Client: Which surface does the binder cover on this putative sensory transduction regulator from Micrococcales?
Target: MTRPGAGWVTRVRRAARGRGAGRAEPPERPTPLTTERVAAELARRGYHFRTSPGQITGTWDGHRVWFRLLGDENEILQVRGRWGDDLPAERRTVLLRAVNDWNRDRRWPRAHVEESDDRLTVWAEVSVDYEQGATSLQLEQTVTCGLASSIAFFESVDGLVALG
Starting 78-residue minibinder: HISLKELMEDIKELLMEGFQNGLLDDFIEVIVEELEKMNVDDFPEKDREIFKMLRKAFKENKGNPEKIFKEFMKLMSQ

Computed backbone of the complex, before any changes:
Amino acid sequence: MTRPGAGWVTRVRRAARGRGAGRAEPPERPTPLTTERVAAELARRGYHFRTSPGQITGTWDGHRVWFRLLGDENEILQVRGRWGDDLPAERRTVLLRAVNDWNRDRRWPRAHVEESDDRLTVWAEVSVDYEQGATSLQLEQTVTCGLASSIAFFESVDGLVALG
Amino acid sequence: HISLKELMEDIKELLMEGFQNGLLDDFIEVIVEELEKMNVDDFPEKDREIFKMLRKAFKENKGNPEKIFKEFMKLMSQ
Repeated sequence: MTRPGAGWVTRVRRAARGRGAGRAEPPERPTPLTTERVAAELARRGYHFRTSPGQITGTWDGHRVWFRLLGDENEILQVRGRWGDDLPAERRTVLLRAVNDWNRDRRWPRAHVEESDDRLTVWAEVSVDYEQGATSLQLEQTVTCGLASSIAFFESVDGLVALG
Repeated sequence: HISLKELMEDIKELLMEGFQNGLLDDFIEVIVEELEKMNVDDFPEKDREIFKMLRKAFKENKGNPEKIFKEFMKLMSQ
């Protein structure tokens, strides 16, 4: 078995970066994250959500998702999802194995199982540090990647729970 | 033969890089172009159907990064 030549990764990286650098418009200046900016992006997509200080929440495919601004300067945008409902503690070994396998092989989302009162909660998270602020494109892509990767992970959990 | 598993790991790394640098759309466009150049027959027979699904998902959803991520993550799980 051979992988595609190492050159294809270099070609993609070089070509994609060249296209970004070659756009006619000047680069957008990053600006501080605000709850209002995140809400505007979700509204642009037609999503339903609820806003409160420092966070936004809604439901995607039956899973609760929070968009949170963290850090002393609100520089971290976190997309945090909760799989459906809590699960009985009997599922601990299966869920921990699935989460560990996911985290080992994938960077997005970071997943974990939280246990409280003999109930298990499955969490997914994408967090990006925008210490210098975020452009509109960076914000849009963080929302896209956070939602899509979390839902993909939750679909794998759906399959596990259905088999069990 | 070409390793589908290694190809998918490469795509994952490239998508991550594009996302982190605000170039996700540009990375996806080039990935689509490179996947179209690859020959299905260069993959082991057992991997060819999944490769075709991968190439199709990227090409058909080029302007929709959210859908590409969703479809790609599903294929990675197989």

Consultant: It covers two patches. One is the target's N-terminal helix, where Trp8, Val9 and Val12 lie among arginines. The other spans the loop carrying Arg106, Arg107 and Trp108, and the helix running through Gln141 and Cys145. All structures and binding outcomes here are computed, not measured.

Client: In the binder, do alanine in place of Ile31 and aspartate in place of Glu34 leave binding unchanged?

Consultant: No, predicted binding goes down, so the start remains the parent, our best design so far. Ile31 only grazes target Val12, but Glu34 lies against Trp8 and Val12 and pairs with Arg11. Aspartate may be too short for that, though the variant has no reliable pose to check.

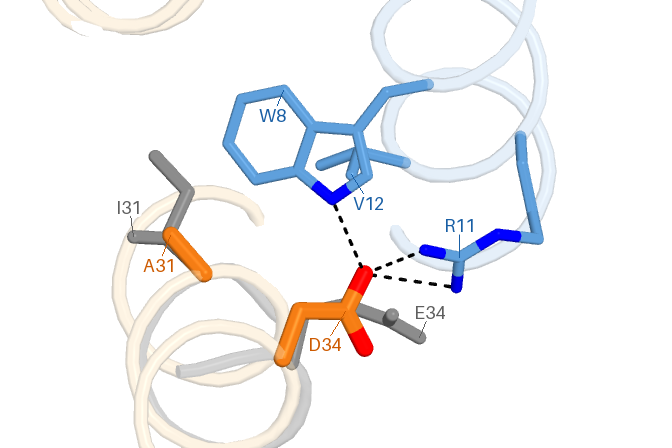
Positions 31 and 34 (old side chains gray, new alanine and aspartate orange) beside target Trp8, Arg11 and Val12 (blue). Only one of the repeated predictions is pictured each time, with dashes for its possible hydrogen bonds; the text follows the consensus of the predictions, so the two can differ.

Client: Are aspartate in place of Glu13 and methionine in place of Phe19 likely to hurt?

Consultant: No, they should help greatly, and this becomes the parent. Glu13 has no steady partner, whereas Asp13 forms a salt bridge with target Arg107. Met19 keeps the ring's contacts with target Gln141, Thr142 and Cys145 but gives up Trp108 and Val128; binder Gln20 now meets Val128. Either mutation could drive the gain.

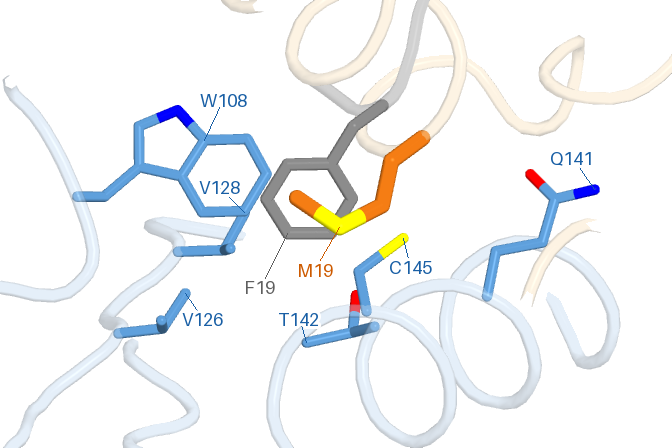
Methionine in place of Phe19, near target Trp108, Val128, Gln141, Thr142 and Cys145.

Client: With asparagine in place of His1 and tyrosine in place of Ser3, does the variant bind more tightly?

Consultant: No, modelled binding is essentially unchanged, and the parent stays. Backbone hydrogen bonds to target Thr2 give way to one with Arg3, plus packing on Met1, while the tyrosine hardly engages. It looks like an even trade.

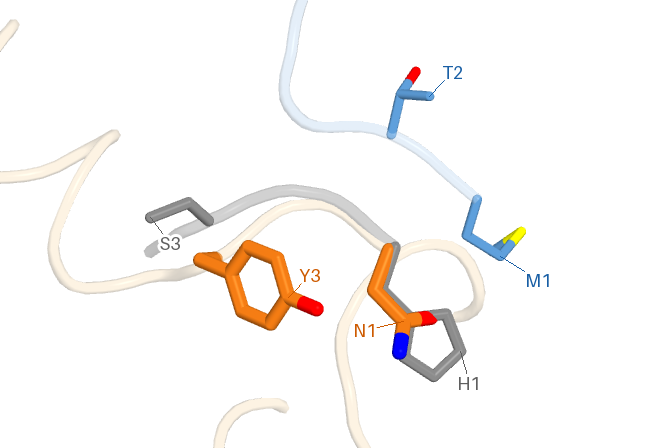
Asparagine in place of His1 and tyrosine in place of Ser3, by target Met1 and Thr2.

Client: Characterise the outcome of glutamine in place of Glu17 and proline in place of Leu24.

Consultant: Severely impaired binding is predicted, so both are dropped. In the parent, Glu17 pairs with target Arg13 and Arg17, and Leu24 meets Gln141 through packing and a backbone hydrogen bond. Glutamine lacks the charge and proline can distort a helix, but no trustworthy pose emerges to confirm either explanation.

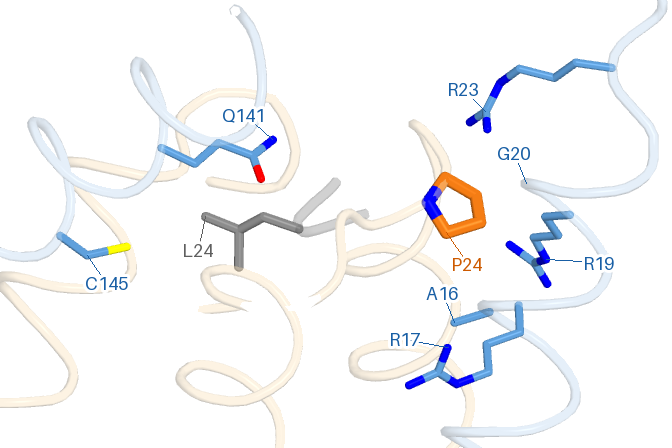
Proline in place of Leu24, overlaid on the parent's pose, near target Arg17, Gln141 and Cys145.

Client: Do arginine in place of Glu6 and isoleucine in place of Leu14 make the association less stable?

Consultant: No, computed stability is about the same, and neither is kept. Arg6 loses the glutamate's contact with target Arg3, apparently at little cost. Isoleucine, similar to leucine in size and greasiness, covers the same target Trp8, Val9 and Val12.

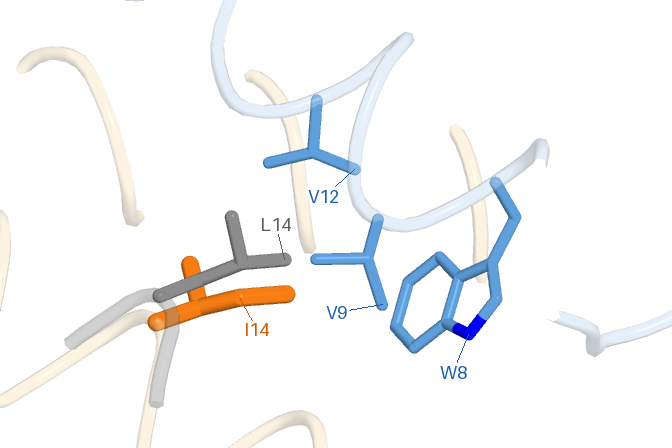
Isoleucine in place of Leu14, against target Trp8, Val9 and Val12.

Client: Is binding unchanged with lysine in place of Leu24 and alanine in place of Glu29?

Consultant: No, it is predicted to fall sharply, and the parent stands. Alanine cannot make Glu29's salt bridge to target Arg19, and lysine puts a charge where leucine rests on Gln141. The pose is again uncertain. Both replacements of Leu24 fare badly, though each has a companion mutation.

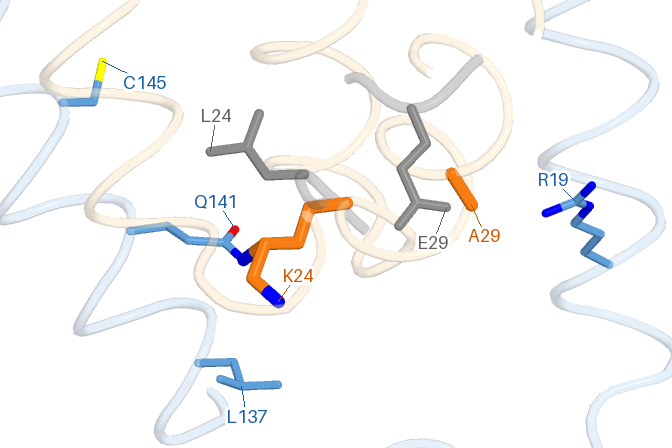
Lysine in place of Leu24 and alanine in place of Glu29, with target Arg19, Leu137, Gln141 and Cys145.

Client: Would histidine in place of Glu9 and serine in place of Met19 hurt the interaction?

Consultant: Yes, the prediction is weaker, so neither carries forward. Position 9 only skims target Asp105 either way. Ser19 touches target Trp108, Gln141 and Cys145 but loses Thr142, and binder Phe69 leaves Trp108. A small polar residue probably fills this site less well than methionine.

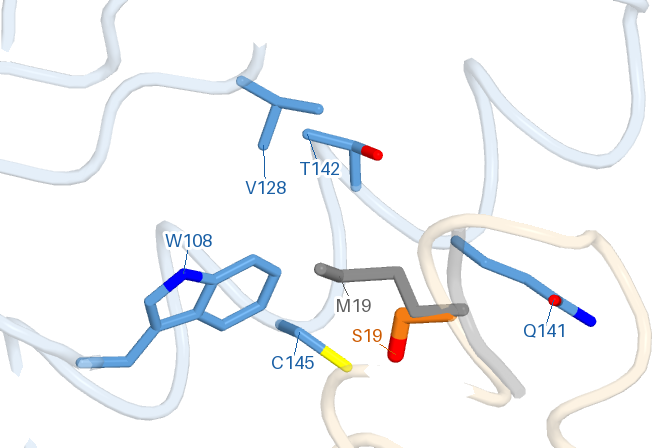
Serine in place of Met19, among target Trp108, Val128, Gln141, Thr142 and Cys145.

Client: Do tyrosine in place of Leu14 and aspartate in place of Glu17 give tighter binding?

Consultant: No, expected binding is far weaker, and both are discarded. Asp17 keeps the salt bridges to target Arg13 and Arg17, but Tyr14 takes over the packing on Arg13, and binder Asp10 loses its hydrogen bond to Trp8. The ring may crowd a spot that suits leucine or isoleucine.

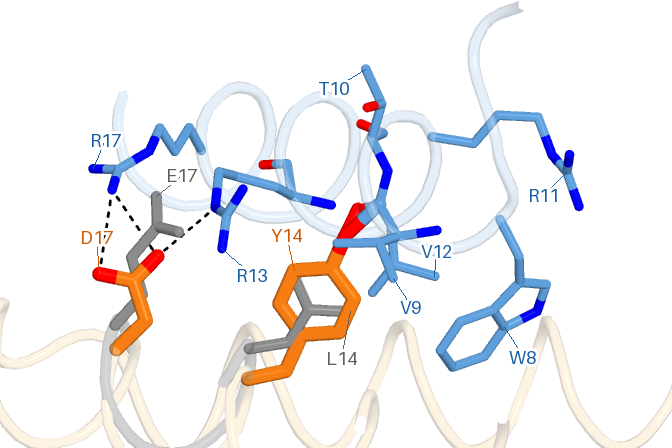
Tyrosine in place of Leu14 and aspartate in place of Glu17, along target Trp8 to Arg13 and Arg17.

Client: Characterise tyrosine in place of Lys12 with leucine in place of Gly22.

Consultant: Binding is impaired in the model, so the parent stays. Tyr12 keeps lysine's contacts with target Arg106 and Trp108, adding Arg107 and a hydrogen bond to Trp108's backbone. Leu22 settles on target Gln138, which glycine only brushes. However, binder Gln20 loses Val128 and Gln138, and Met19 loses Thr142, suggesting that added bulk displaces useful neighbours.

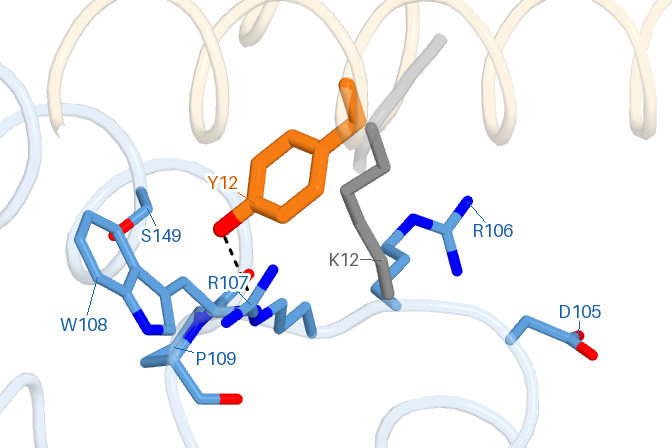
Tyrosine in place of Lys12, beside target Asp105 to Pro109.

Client: Do leucine in place of Glu17 and phenylalanine in place of Val30 destabilise the association?

Consultant: Yes, it is modelled as less stable, and neither is retained. Leu17 still touches target Arg13 but forfeits both salt bridges. Phe30 reaches only valine's existing partners, target Val12, Ala15, Ala16 and Arg19, while binder Glu33 loses its pairing with Arg19. Lost charge and crowding may both contribute.

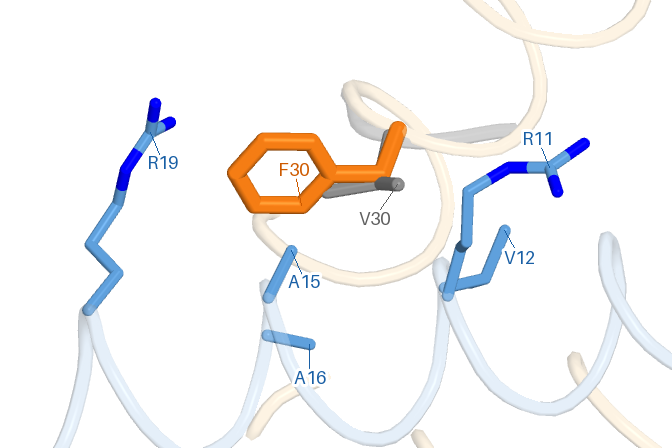
Phenylalanine in place of Val30, facing target Val12, Ala15, Ala16 and Arg19.

Client: Does methionine in place of Leu23 leave binding unchanged?

Consultant: Yes, predicted binding is about the same, so leucine stays. Both hydrophobic side chains lie on target Arg17, and an added backbone hydrogen bond to Gln141 brings no evident benefit.

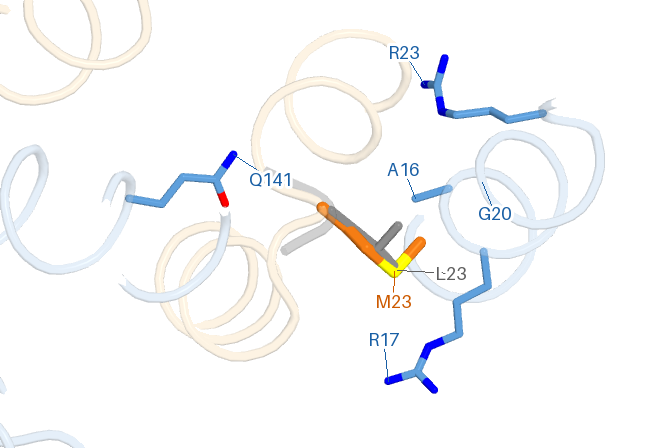
Methionine in place of Leu23, near target Arg17 and Gln141.

Client: Are threonine in place of Ile11 and glutamate in place of Asp26 likely to do harm?

Consultant: No, they should help, giving a new parent. Thr11 largely withdraws from target Trp8, while Glu26 keeps aspartate's packing on Ala16 and Arg19 and its salt bridge to Arg23. Binder Phe27 gains target Val12, but the contacts don't clearly explain the improvement.

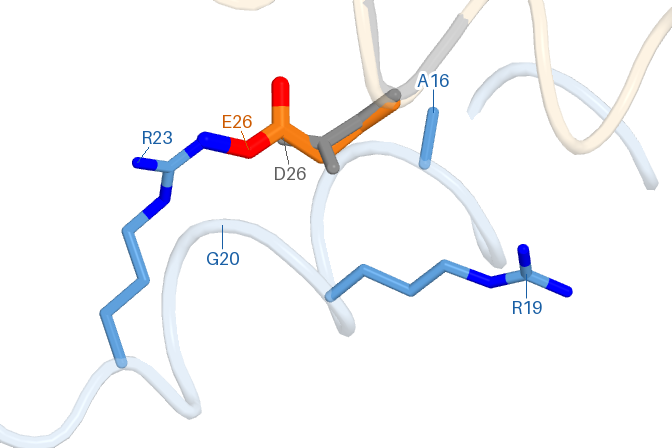
Glutamate in place of Asp26, with target Ala16, Arg19 and Arg23.

Client: With tryptophan in place of Ile2 and tyrosine in place of Phe69, is binding tighter?

Consultant: No, it is computed to be far weaker, and both are dropped. Position 2 still rests on target Pro4, and Tyr69 adds Ala148 and Ser149 to phenylalanine's Trp108 and Cys145. Burying a hydroxyl could be costly, but the contacts leave so large a loss unexplained.

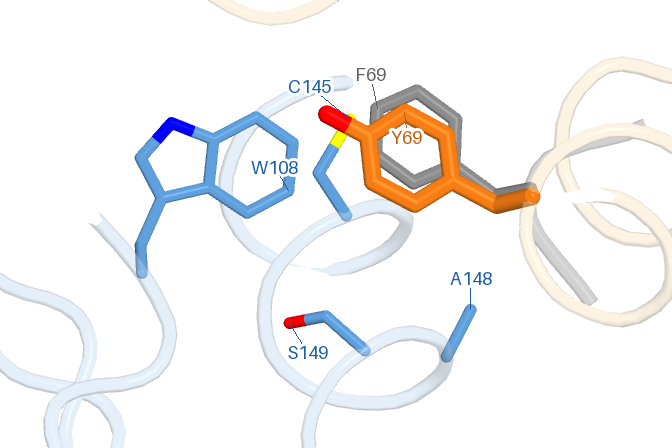
Tyrosine in place of Phe69, among target Trp108, Cys145, Ala148 and Ser149.

Client: Characterise the outcome of glutamate in place of Lys12.

Consultant: Improved binding is predicted, and this single mutation joins the parent. Lysine hydrogen-bonds to the backbone of target Arg106; glutamate lies against Arg106 and Arg107 and bonds to Arg107's backbone. Binder Asp13 also regains its salt bridge to Arg107. A negative charge plausibly suits this basic loop better than lysine or neutral tyrosine.

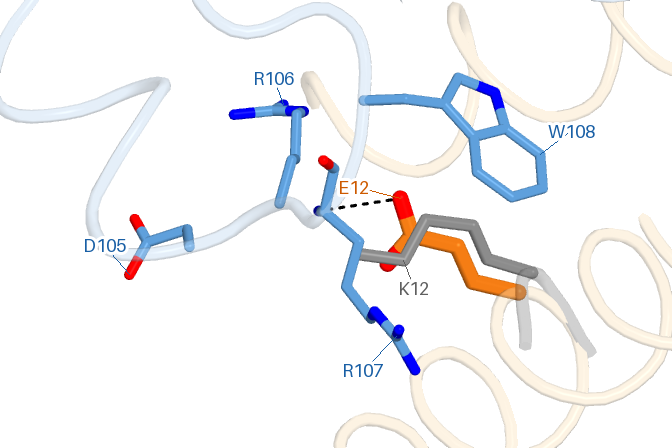
Glutamate in place of Lys12, beside target Asp105, Arg106, Arg107 and Trp108.

Client: Do phenylalanine in place of Met38 and arginine in place of Met76 make the association less stable?

Consultant: No, predicted stability rises, and both are kept. Phe38 extends methionine's contact with target Trp8 to Pro4. Arg76 still lies against target Arg106, but loses a backbone hydrogen bond and brings like charges together. The ring's wider packing may outweigh that, though neither mutation is tested alone.

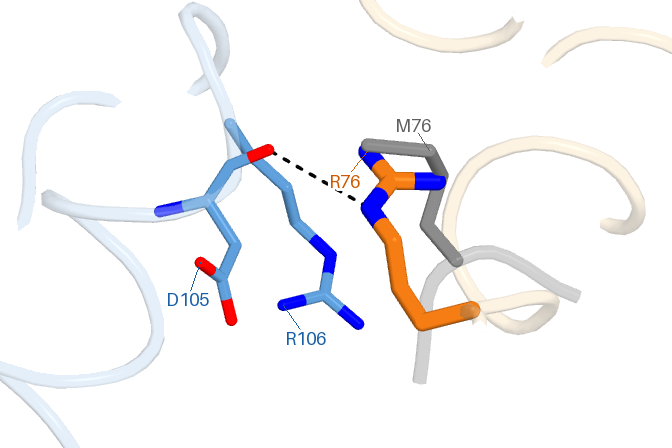
Arginine in place of Met76, near target Asp105 and Arg106.

Client: Which design is best overall?

Consultant: That variant, predicted to bind far better than the start, with a confidently modelled interface. It carries Thr11, Glu12, Asp13, Met19, Glu26, Phe38 and Arg76.
Final sequence: HISLKELMEDTEDLLMEGMQNGLLDEFIEVIVEELEKFNVDDFPEKDREIFKMLRKAFKENKGNPEKIFKEFMKLRSQ

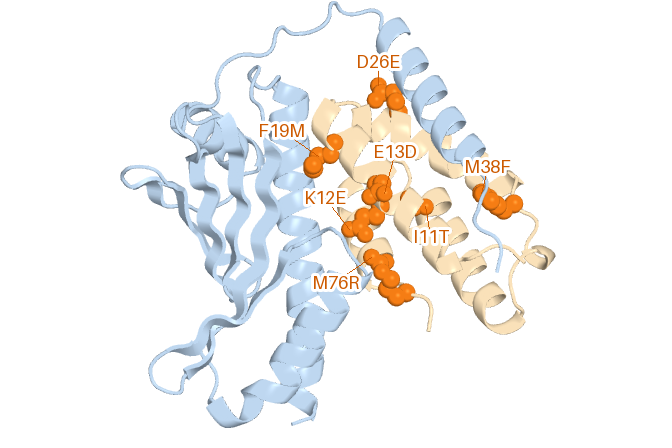
The final complex, target pale blue and binder pale orange, with changed side chains as orange spheres.

Client: What does this target want from a binder?

Consultant: The predictions favor acids facing its arginines: binder positions 12 and 13 at the Arg106–Arg107 loop, and 17, 26, 29 and 34 along the N-terminal helix. They also favor fitted hydrophobic side chains: leucine or isoleucine at 14, valine at 30 and phenylalanine at 38 on that helix, with methionine at 19, leucine at 24 and phenylalanine at 69 on the second patch. They argue against altering Glu17 or Leu24, shortening Glu34, serine at 19, and larger rings at 14, 30 or 69. Most of this rests on paired mutations, with only Glu12 improving the prediction by itself.